User: The patch to be covered on this target, a lipoprotein from Pseudoalteromonas, combines helix faces with a neighbouring loop. It offers aromatic and greasy side chains, several glutamines, an acid and some exposed backbone. The binder is a nanobody. Here are the two chains, each numbered straight along the sequence shown.

Target (possibly one domain of the protein): MKWMMALTTVSVIGIGLACNSIYSEFKFLQSNQNVQEISSSMYESIIWHIDIYNNPTFYSKTSQYFDDELINTVEYQQLQILASKQSTPMVYINVSNKDLLQTKLHFRKVLKIKADTKLFAQQK

Starting nanobody: QVQLQESGGGLVQAGGSLKLSCTASGLTSSILTLGWFRQIARKKREFVASILVDSGNTNYLDSVKGRFIISRDDAKNTLYLQMNSLKPEDTAVYYCAAFERVLVDGFNFAYPYWGQGTQVTVSS

Here is the predicted structure of the unmutated complex.
Amino acid sequence: MKWMMALTTVSVIGIGLACNSIYSEFKFLQSNQNVQEISSSMYESIIWHIDIYNNPTFYSKTSQYFDDELINTVEYQQLQILASKQSTPMVYINVSNKDLLQTKLHFRKVLKIKADTKLFAQQK
Amino acid sequence: QVQLQESGGGLVQAGGSLKLSCTASGLTSSILTLGWFRQIARKKREFVASILVDSGNTNYLDSVKGRFIISRDDAKNTLYLQMNSLKPEDTAVYYCAAFERVLVDGFNFAYPYWGQGTQVTVSS
């Protein structure tokens, strides 16, 4: 019976790994359908949120996501979840006519000003 | 359609108290957050306090914690801000806000409705 128990255990683990692999592939494909750089309006919505609420956790997460000079739609969704938990909702700022490069330059300046003035919890 | 009207502002001595009221009409089940903001002369509007409609969870600007209390009366559709231990630095136009959940490009945003504002002046 050790052989049958070992084969059963391997089969259960193998099925579990295969199911997890299929689920991970499905999540990856679903994410790729929506993964792209956010719009100028979405960058401005983040700027507005940082300026109006001055929330250190939101700033820190935003800065982390912008390390590669790009925020994608998945990262933006995480910022929305964080904002909702903090009762500080993300507001839409319609700047659909604004150039993305210029918006990102403004975005970078806002993040630098916050870093120079105060890093929340790290100013000590 | 959403209309907000602030009242209760005025002139008060430092260390004094005021209670602001905001009556709302046209609120829908899509209004998820209510809040108070203020605009100090020549500065950007800043967050003061918020409350989630469903849970009653609150958040406050750090400089007003322990001095200001946000509350609401659902039956009267009225939002309150009790302001205690007022300082000259609290002098501002205070705005009531309601945030409606909206979808833009498949993402959840908040659309802000603002009142006209009420002046609070704290003299030393």

What holds them together at the outset?

Reply: Nobody has made or tested any nanobody discussed here; the structures and the binding effects are all computer predictions.

In the model, the binder's CDR3 loop does most of the work. Its Phe107 sits among the target's Met42, Thr73, Tyr76 and Gln77, while Phe109 lies against Tyr76 and Tyr92. Ala110 pairs backbone to backbone with Met90 and Tyr92, and Pro112 touches Val91. CDR2 reaches the target's loop: the side chains of Ser50 and Asn59 hydrogen-bond to the backbone of Ser87 and Gln86. From the framework, Lys44 forms a salt bridge with the target's Asp51, and Phe37 and Phe47 rest against Tyr53.

User: Take F109Y first. Phe109, in CDR3, touches the target's Tyr76 and Tyr92. Is the nanobody predicted to be a worse binder after this swap than the working design is?

Reply: No, it is predicted to bind better, so Tyr109 joins the working design. It keeps both contacts, adds Met90 and Val91, and hydrogen-bonds to Tyr76. The likely reason is that tyrosine keeps the aromatic ring and adds a hydroxyl that can hydrogen-bond.

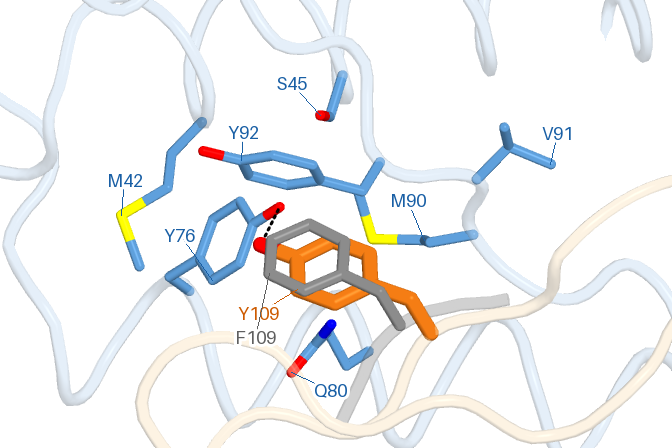
F109Y beside the target's Tyr76, Met90, Val91 and Tyr92, with the old side chain in gray, the new one in orange and the target's residues in blue. In every panel, a dashed line is a polar contact in that particular model; a bond that most other predictions lack is treated as absent in the text.

User: Now Y109H. Tyr109 has that hydrogen bond to Tyr76 and lies against Tyr76, Met90, Val91 and Tyr92. Is the mutant predicted to strengthen or weaken binding to the target?

Reply: Predicted to weaken it, by a large margin. The nanobody settles in a different pose, where His109 hydrogen-bonds to the target's Asp51 and touches its Val110. Histidine is smaller than tyrosine and has no hydroxyl, so it probably cannot replace what Tyr109 does in the original pose.

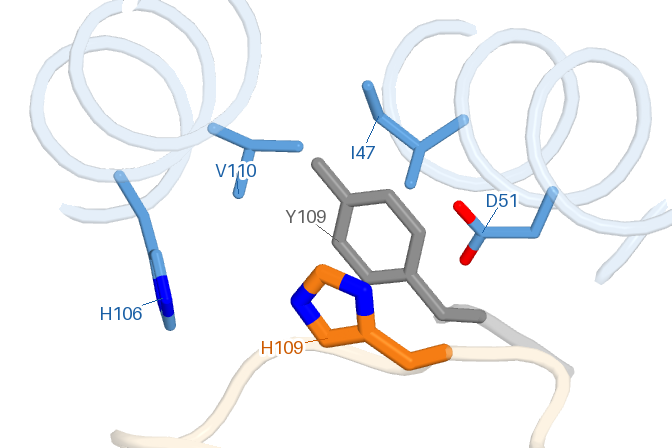
Y109H near the target's Asp51 and Val110, with the old binder laid onto the new pose.

User: Back to Tyr109, then. The next mutant pairs Y109R with P112I. Pro112, also in CDR3, touches the target's Val91. Gain, loss or no change in predicted binding?

Reply: A large predicted loss. The model gives no trustworthy placement for this mutant, so new contacts cannot be read for either residue. A positive charge in place of an aromatic ring is a plausible problem, but the two swaps cannot be separated.

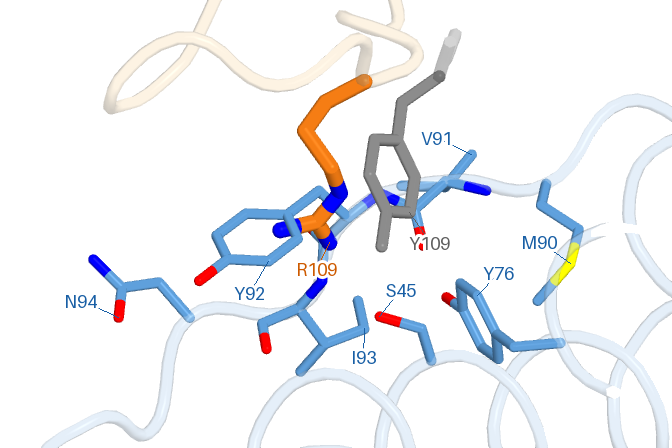
Y109R laid onto the earlier design's pose, near the target's Tyr76, Met90, Val91 and Tyr92.

User: What about T58F with P112A? Thr58, in CDR2, has no steady contact with the target, and Pro112 still rests on Val91. Is this mutant predicted to be a worse binder than the working design?

Reply: Yes, it is predicted to bind worse, a plain drop rather than a collapse. Phe58 only grazes the target's Ser87, and Ala112 has just a marginal contact with Val91. Alanine is smaller than proline, so it probably covers Val91 less well, though the share due to each swap is unknown.

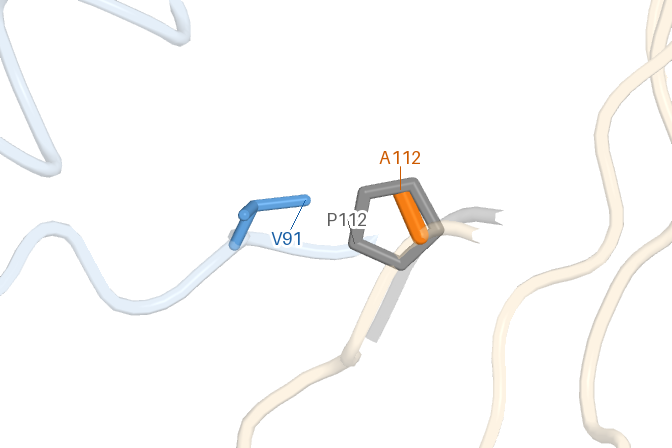
P112A beside the target's Val91.

User: Next, N59S and Y109D together. Asn59, in CDR2, uses its side chain to hydrogen-bond to the backbone of the target's Gln86. Tyr109 has its usual contacts with Tyr76 and the Met90 to Tyr92 stretch. Would this strengthen or weaken predicted binding?

Reply: It is predicted to weaken it greatly. Again the modelled placement is too uncertain to say what Ser59 or Asp109 touches. Aspartate brings a negative charge and no ring, which may suit this greasy, aromatic spot poorly, but N59S could contribute too.

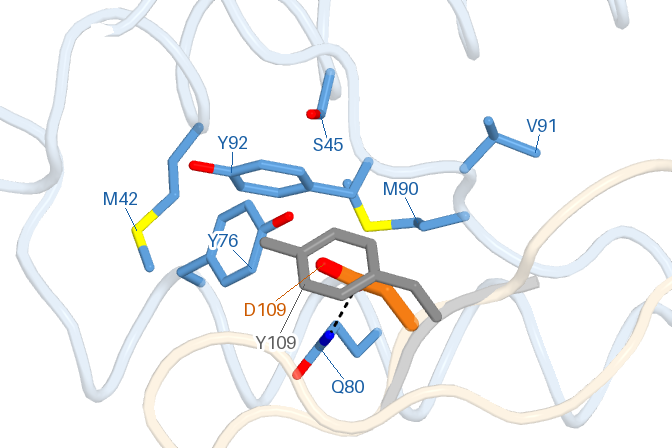
Y109D near the target's Tyr76, Met90, Val91 and Tyr92.

User: N59Q with V104N, then. Asn59 still holds the backbone of Gln86, and Val104 in CDR3 lies against the target's Tyr92. Predicted gain, loss or no change?

Reply: Loss, and a large one by prediction. Gln59 makes only faint contact with the target's Asn55, Gln86, Ser87 and Thr88, and the hydrogen bond is gone. Asn104 still lies against Tyr92. Glutamine is longer than asparagine, which may spoil the fit, but V104N also puts a polar group where a greasy one was.

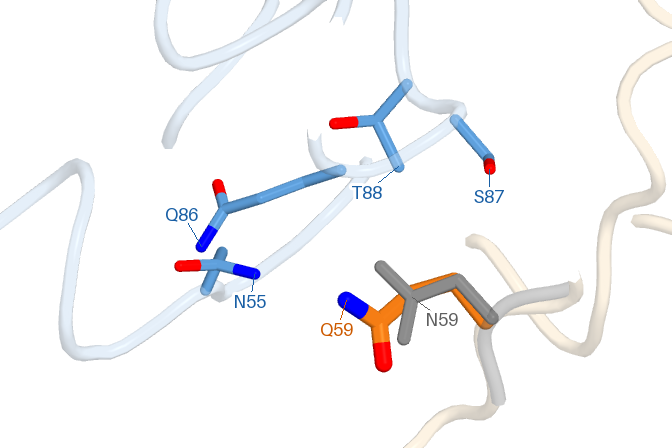
N59Q near the target's Asn55, Gln86, Ser87 and Thr88.

User: Now Y109F plus P112I. Tyr109 hydrogen-bonds to Tyr76 and touches the loop as before, and Pro112 rests on Val91. Is the mutant predicted to bind worse than the working design?

Reply: Yes, far worse, according to the prediction. Phe109 touches Met42, Tyr76, Val91 and Tyr92, Ile112 reaches Trp48 as well as Val91, and the binder's Phe47 gains Ile52. Phenylalanine cannot make the hydroxyl's hydrogen bond, which probably accounts for part of the drop; how much P112I adds is unclear.

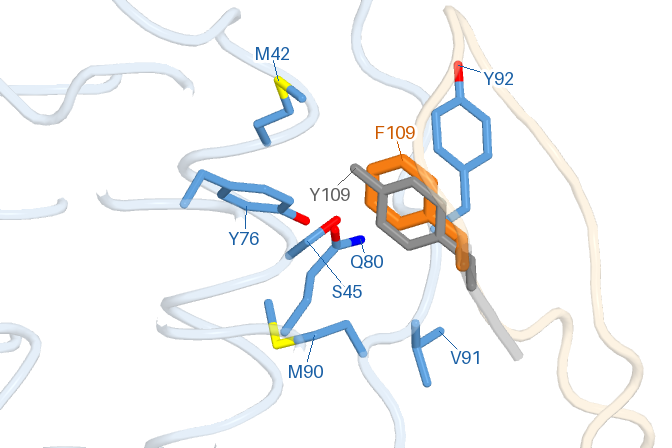
Y109F, paired with P112I, beside the target's Met42, Tyr76, Val91 and Tyr92.

User: Suppose Y109F comes with T33I instead. Thr33, in CDR1, touches the target's Pro89, and Tyr109 is placed as before. Is binding predicted to be stronger or weaker?

Reply: Much weaker, as predicted. Yet Ile33 touches Ser87 as well as Pro89, Phe109 lies against Met42, Tyr76 and Tyr92, and Phe47 and Ala110 both pick up contacts. Losing the hydroxyl's hydrogen bond is again a likely part of the cost, but the contacts don't explain so large a drop.

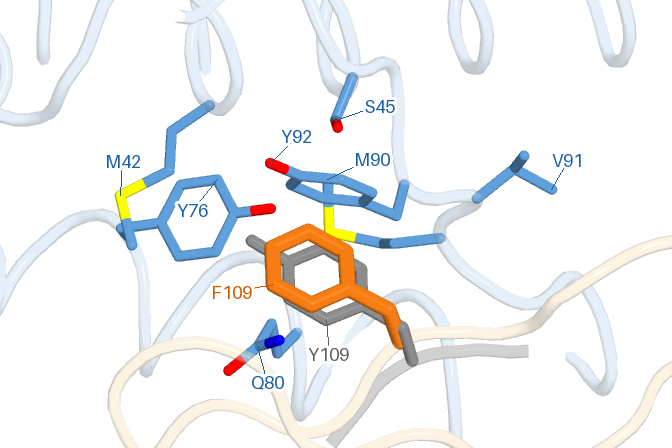
Y109F, paired with T33I, beside the target's Met42, Tyr76 and Tyr92.

User: Then T33A with R101P. Thr33 touches Pro89, while Arg101, in CDR3, has no steady contact with the target. Gain, loss or no change in predicted binding?

Reply: A predicted gain, so Ala33 and Pro101 both enter the working design. Ala33 still touches Pro89, and Pro101 has no steady contact of its own. Nearby, the binder's Leu32 gains Pro89 while Phe99 loses it. That is an even trade, so the contacts don't show why the mutant improves or which swap matters.

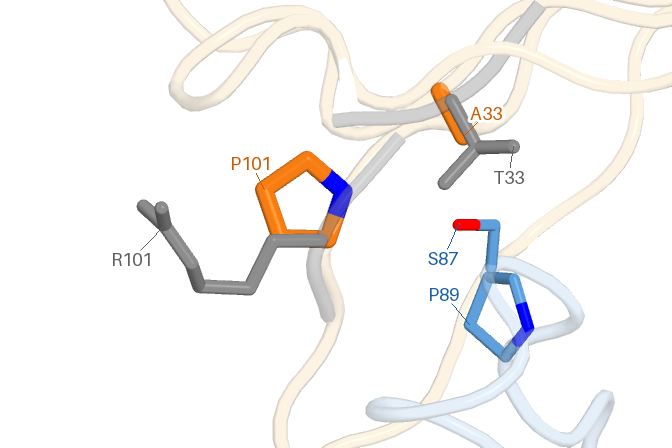
T33A and R101P, with the target's Ser87 and Pro89.

User: On that new background, N57L and Y109D. Asn57, in CDR2, hydrogen-bonds through its own backbone to the target's Ser87. Tyr109 keeps its contacts with Tyr76 and the loop. Is this predicted to be a worse binder than the working design?

Reply: Yes, it is predicted to bind far worse. Leu57 keeps the backbone hydrogen bond. Asp109 hydrogen-bonds to Tyr76 and Gln80 and still touches Tyr76, Met90 and Tyr92. The contacts look respectable, so they don't explain the result; the cost of burying a negative charge beside greasy groups is one possibility.

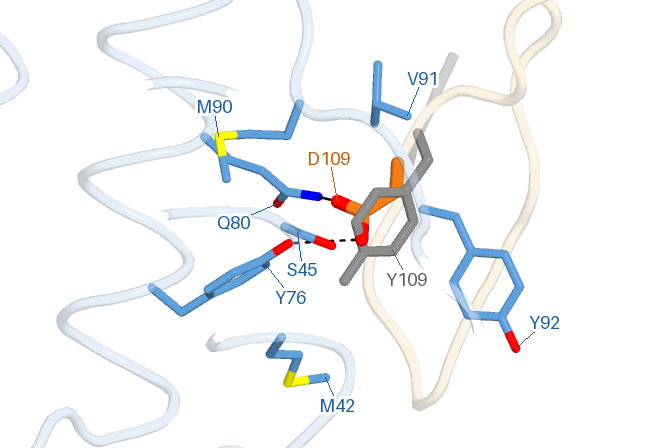
Y109D, paired with N57L, near the target's Tyr76, Gln80, Met90 and Tyr92.

User: Y109M comes alone. The tyrosine it replaces bonds to Tyr76 and lies against Tyr76, Met90, Val91 and Tyr92. Is binding predicted to strengthen or weaken?

Reply: To weaken, and severely, in the prediction. Met109 touches only Tyr92. Ala110 gains a backbone hydrogen bond with Tyr92, but Phe47 loses Thr88. Methionine is greasy but has neither ring nor hydroxyl, which likely explains much of the loss.

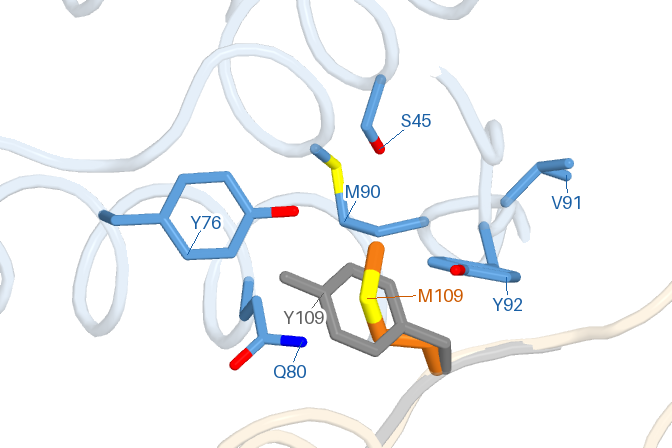
Y109M near the target's Tyr76, Met90, Val91 and Tyr92, with the old binder laid onto the new pose.

User: Now S50T and F107W. The side chain of Ser50, in CDR2, hydrogen-bonds to the backbone of Ser87. Phe107, in CDR3, sits against Met42, Thr73, Tyr76 and, in the current model, Gln80. Predicted gain, loss or no change?

Reply: Gain, by prediction, and both swaps are carried forward. Thr50 keeps the hydrogen bond. Trp107 stays on Met42, Thr73 and Tyr76 and touches Gln77 instead of Gln80. Phe99 regains Pro89, though Phe47 loses Thr88. Tryptophan's larger aromatic surface may help, but S50T came with it, so the credit is shared.

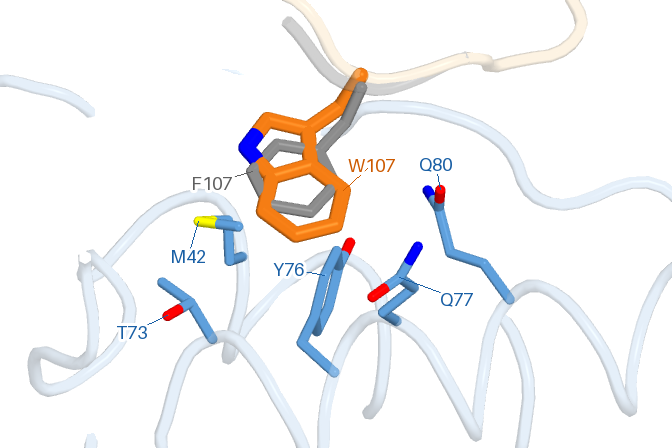
F107W among the target's Met42, Thr73, Tyr76, Gln77 and Gln80.

User: With Trp107 in place, try V104L and Y109N. Val104 lies against Tyr92, and Tyr109 is bonded to Tyr76 and resting on the loop. Is the mutant predicted to be a worse binder than the working design?

Reply: Yes, much worse, as modelled. The pose shifts. Leu104 touches Ser41, Met42 and Tyr92, while Asn109 hydrogen-bonds to Ser45, Tyr76, Gln80 and the backbone of Val91. Those added polar contacts don't explain the drop. Asparagine is small and has no ring, so it may fill the site poorly, and V104L may matter as well.

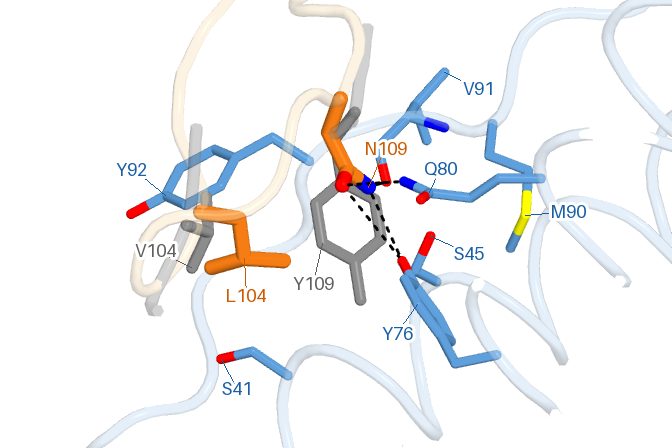
Y109N and V104L near the target's Ser41, Ser45, Tyr76, Gln80 and Tyr92, with the old binder laid onto the new pose.

User: W107Y with P112S? Trp107 touches Met42, Thr73, Tyr76 and Gln77, and Pro112 touches Val91. Would predicted binding strengthen or weaken?

Reply: It is predicted to weaken substantially. Tyr107 keeps Met42, Thr73 and Tyr76 and takes Gln80 in place of Gln77. Ser112 hardly meets Val91, though Ala110 gains a backbone hydrogen bond with Tyr92. Serine is small and polar, a likely poor match for greasy Val91, but W107Y may share the blame.

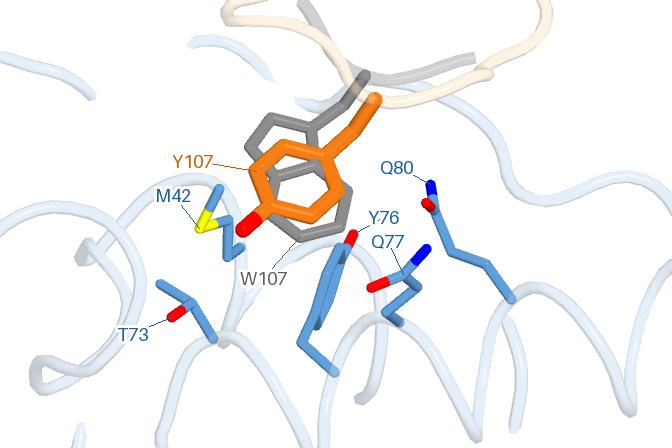
W107Y among the target's Met42, Thr73, Tyr76, Gln77 and Gln80.

User: Last, Y109W and P112W. Tyr109 has its hydrogen bond to Tyr76 and its loop contacts, and Pro112 has Val91. Gain, loss or no change in predicted binding?

Reply: Loss, again a large one in the prediction. No dependable placement emerges, so the new contacts are unknown. Two bulky tryptophans may simply be too large for these neighbouring sites, but the pair can't be untangled.

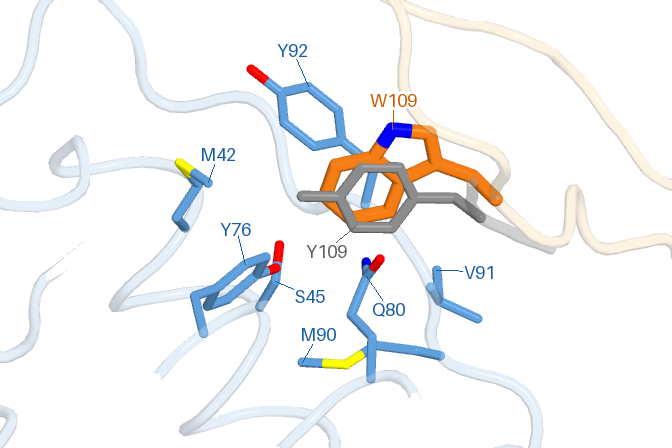
Y109W laid onto the earlier design's pose, near the target's Tyr76, Met90, Val91 and Tyr92.

User: Which design is left at the end, and how does it compare with the start?

Reply: The best is the working design that carries T33A, S50T, R101P, F107W and F109Y. It is predicted to bind far better than the starting nanobody, and its modelled interface is confident.

Final nanobody: QVQLQESGGGLVQAGGSLKLSCTASGLTSSILALGWFRQIARKKREFVATILVDSGNTNYLDSVKGRFIISRDDAKNTLYLQMNSLKPEDTAVYYCAAFEPVLVDGWNYAYPYWGQGTQVTVSS

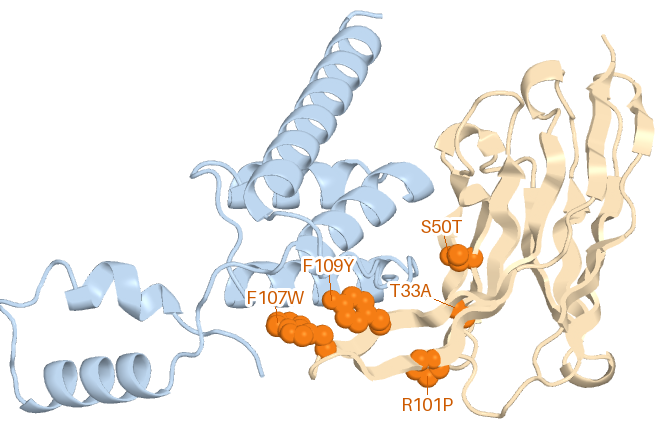
The whole final complex, with the target in pale blue, the binder in pale orange and the side chains that differ from the start as orange spheres.

User: So what does this target want from a binder?

Reply: Above all, the predictions favor tyrosine at binder position 109, where a ring and a hydroxyl together meet Tyr76 and the Met90 to Tyr92 stretch. Phenylalanine ranks lower there, and histidine and methionine, each tried alone, fall far behind. Arginine, aspartate, asparagine and tryptophan also do badly, though always alongside another swap. Extra hydrogen bonds at this position don't rescue a mutant.

At 107, a large aromatic side chain suits the surface around Met42, Thr73 and Tyr76. Tryptophan looks best, with some doubt because its swaps were paired. Proline at 112 is worth keeping against Val91: alanine, serine, isoleucine and tryptophan all appear in weaker mutants, but never alone.

In CDR2, position 50 wants a small hydroxyl side chain for the backbone of Ser87, and both serine and threonine provide it. Asparagine at 59 is the safer choice for reaching the backbone of Gln86, and a greasy residue at 104 for meeting Tyr92, though neither was tested in isolation. Small alanine is acceptable at 33, near Pro89. Lys44, never varied, offers a charge match for Asp51 that is sensible to preserve.

What to avoid is trading Tyr109 for a charged, small or ringless side chain, or judging a mutant by its number of contacts alone.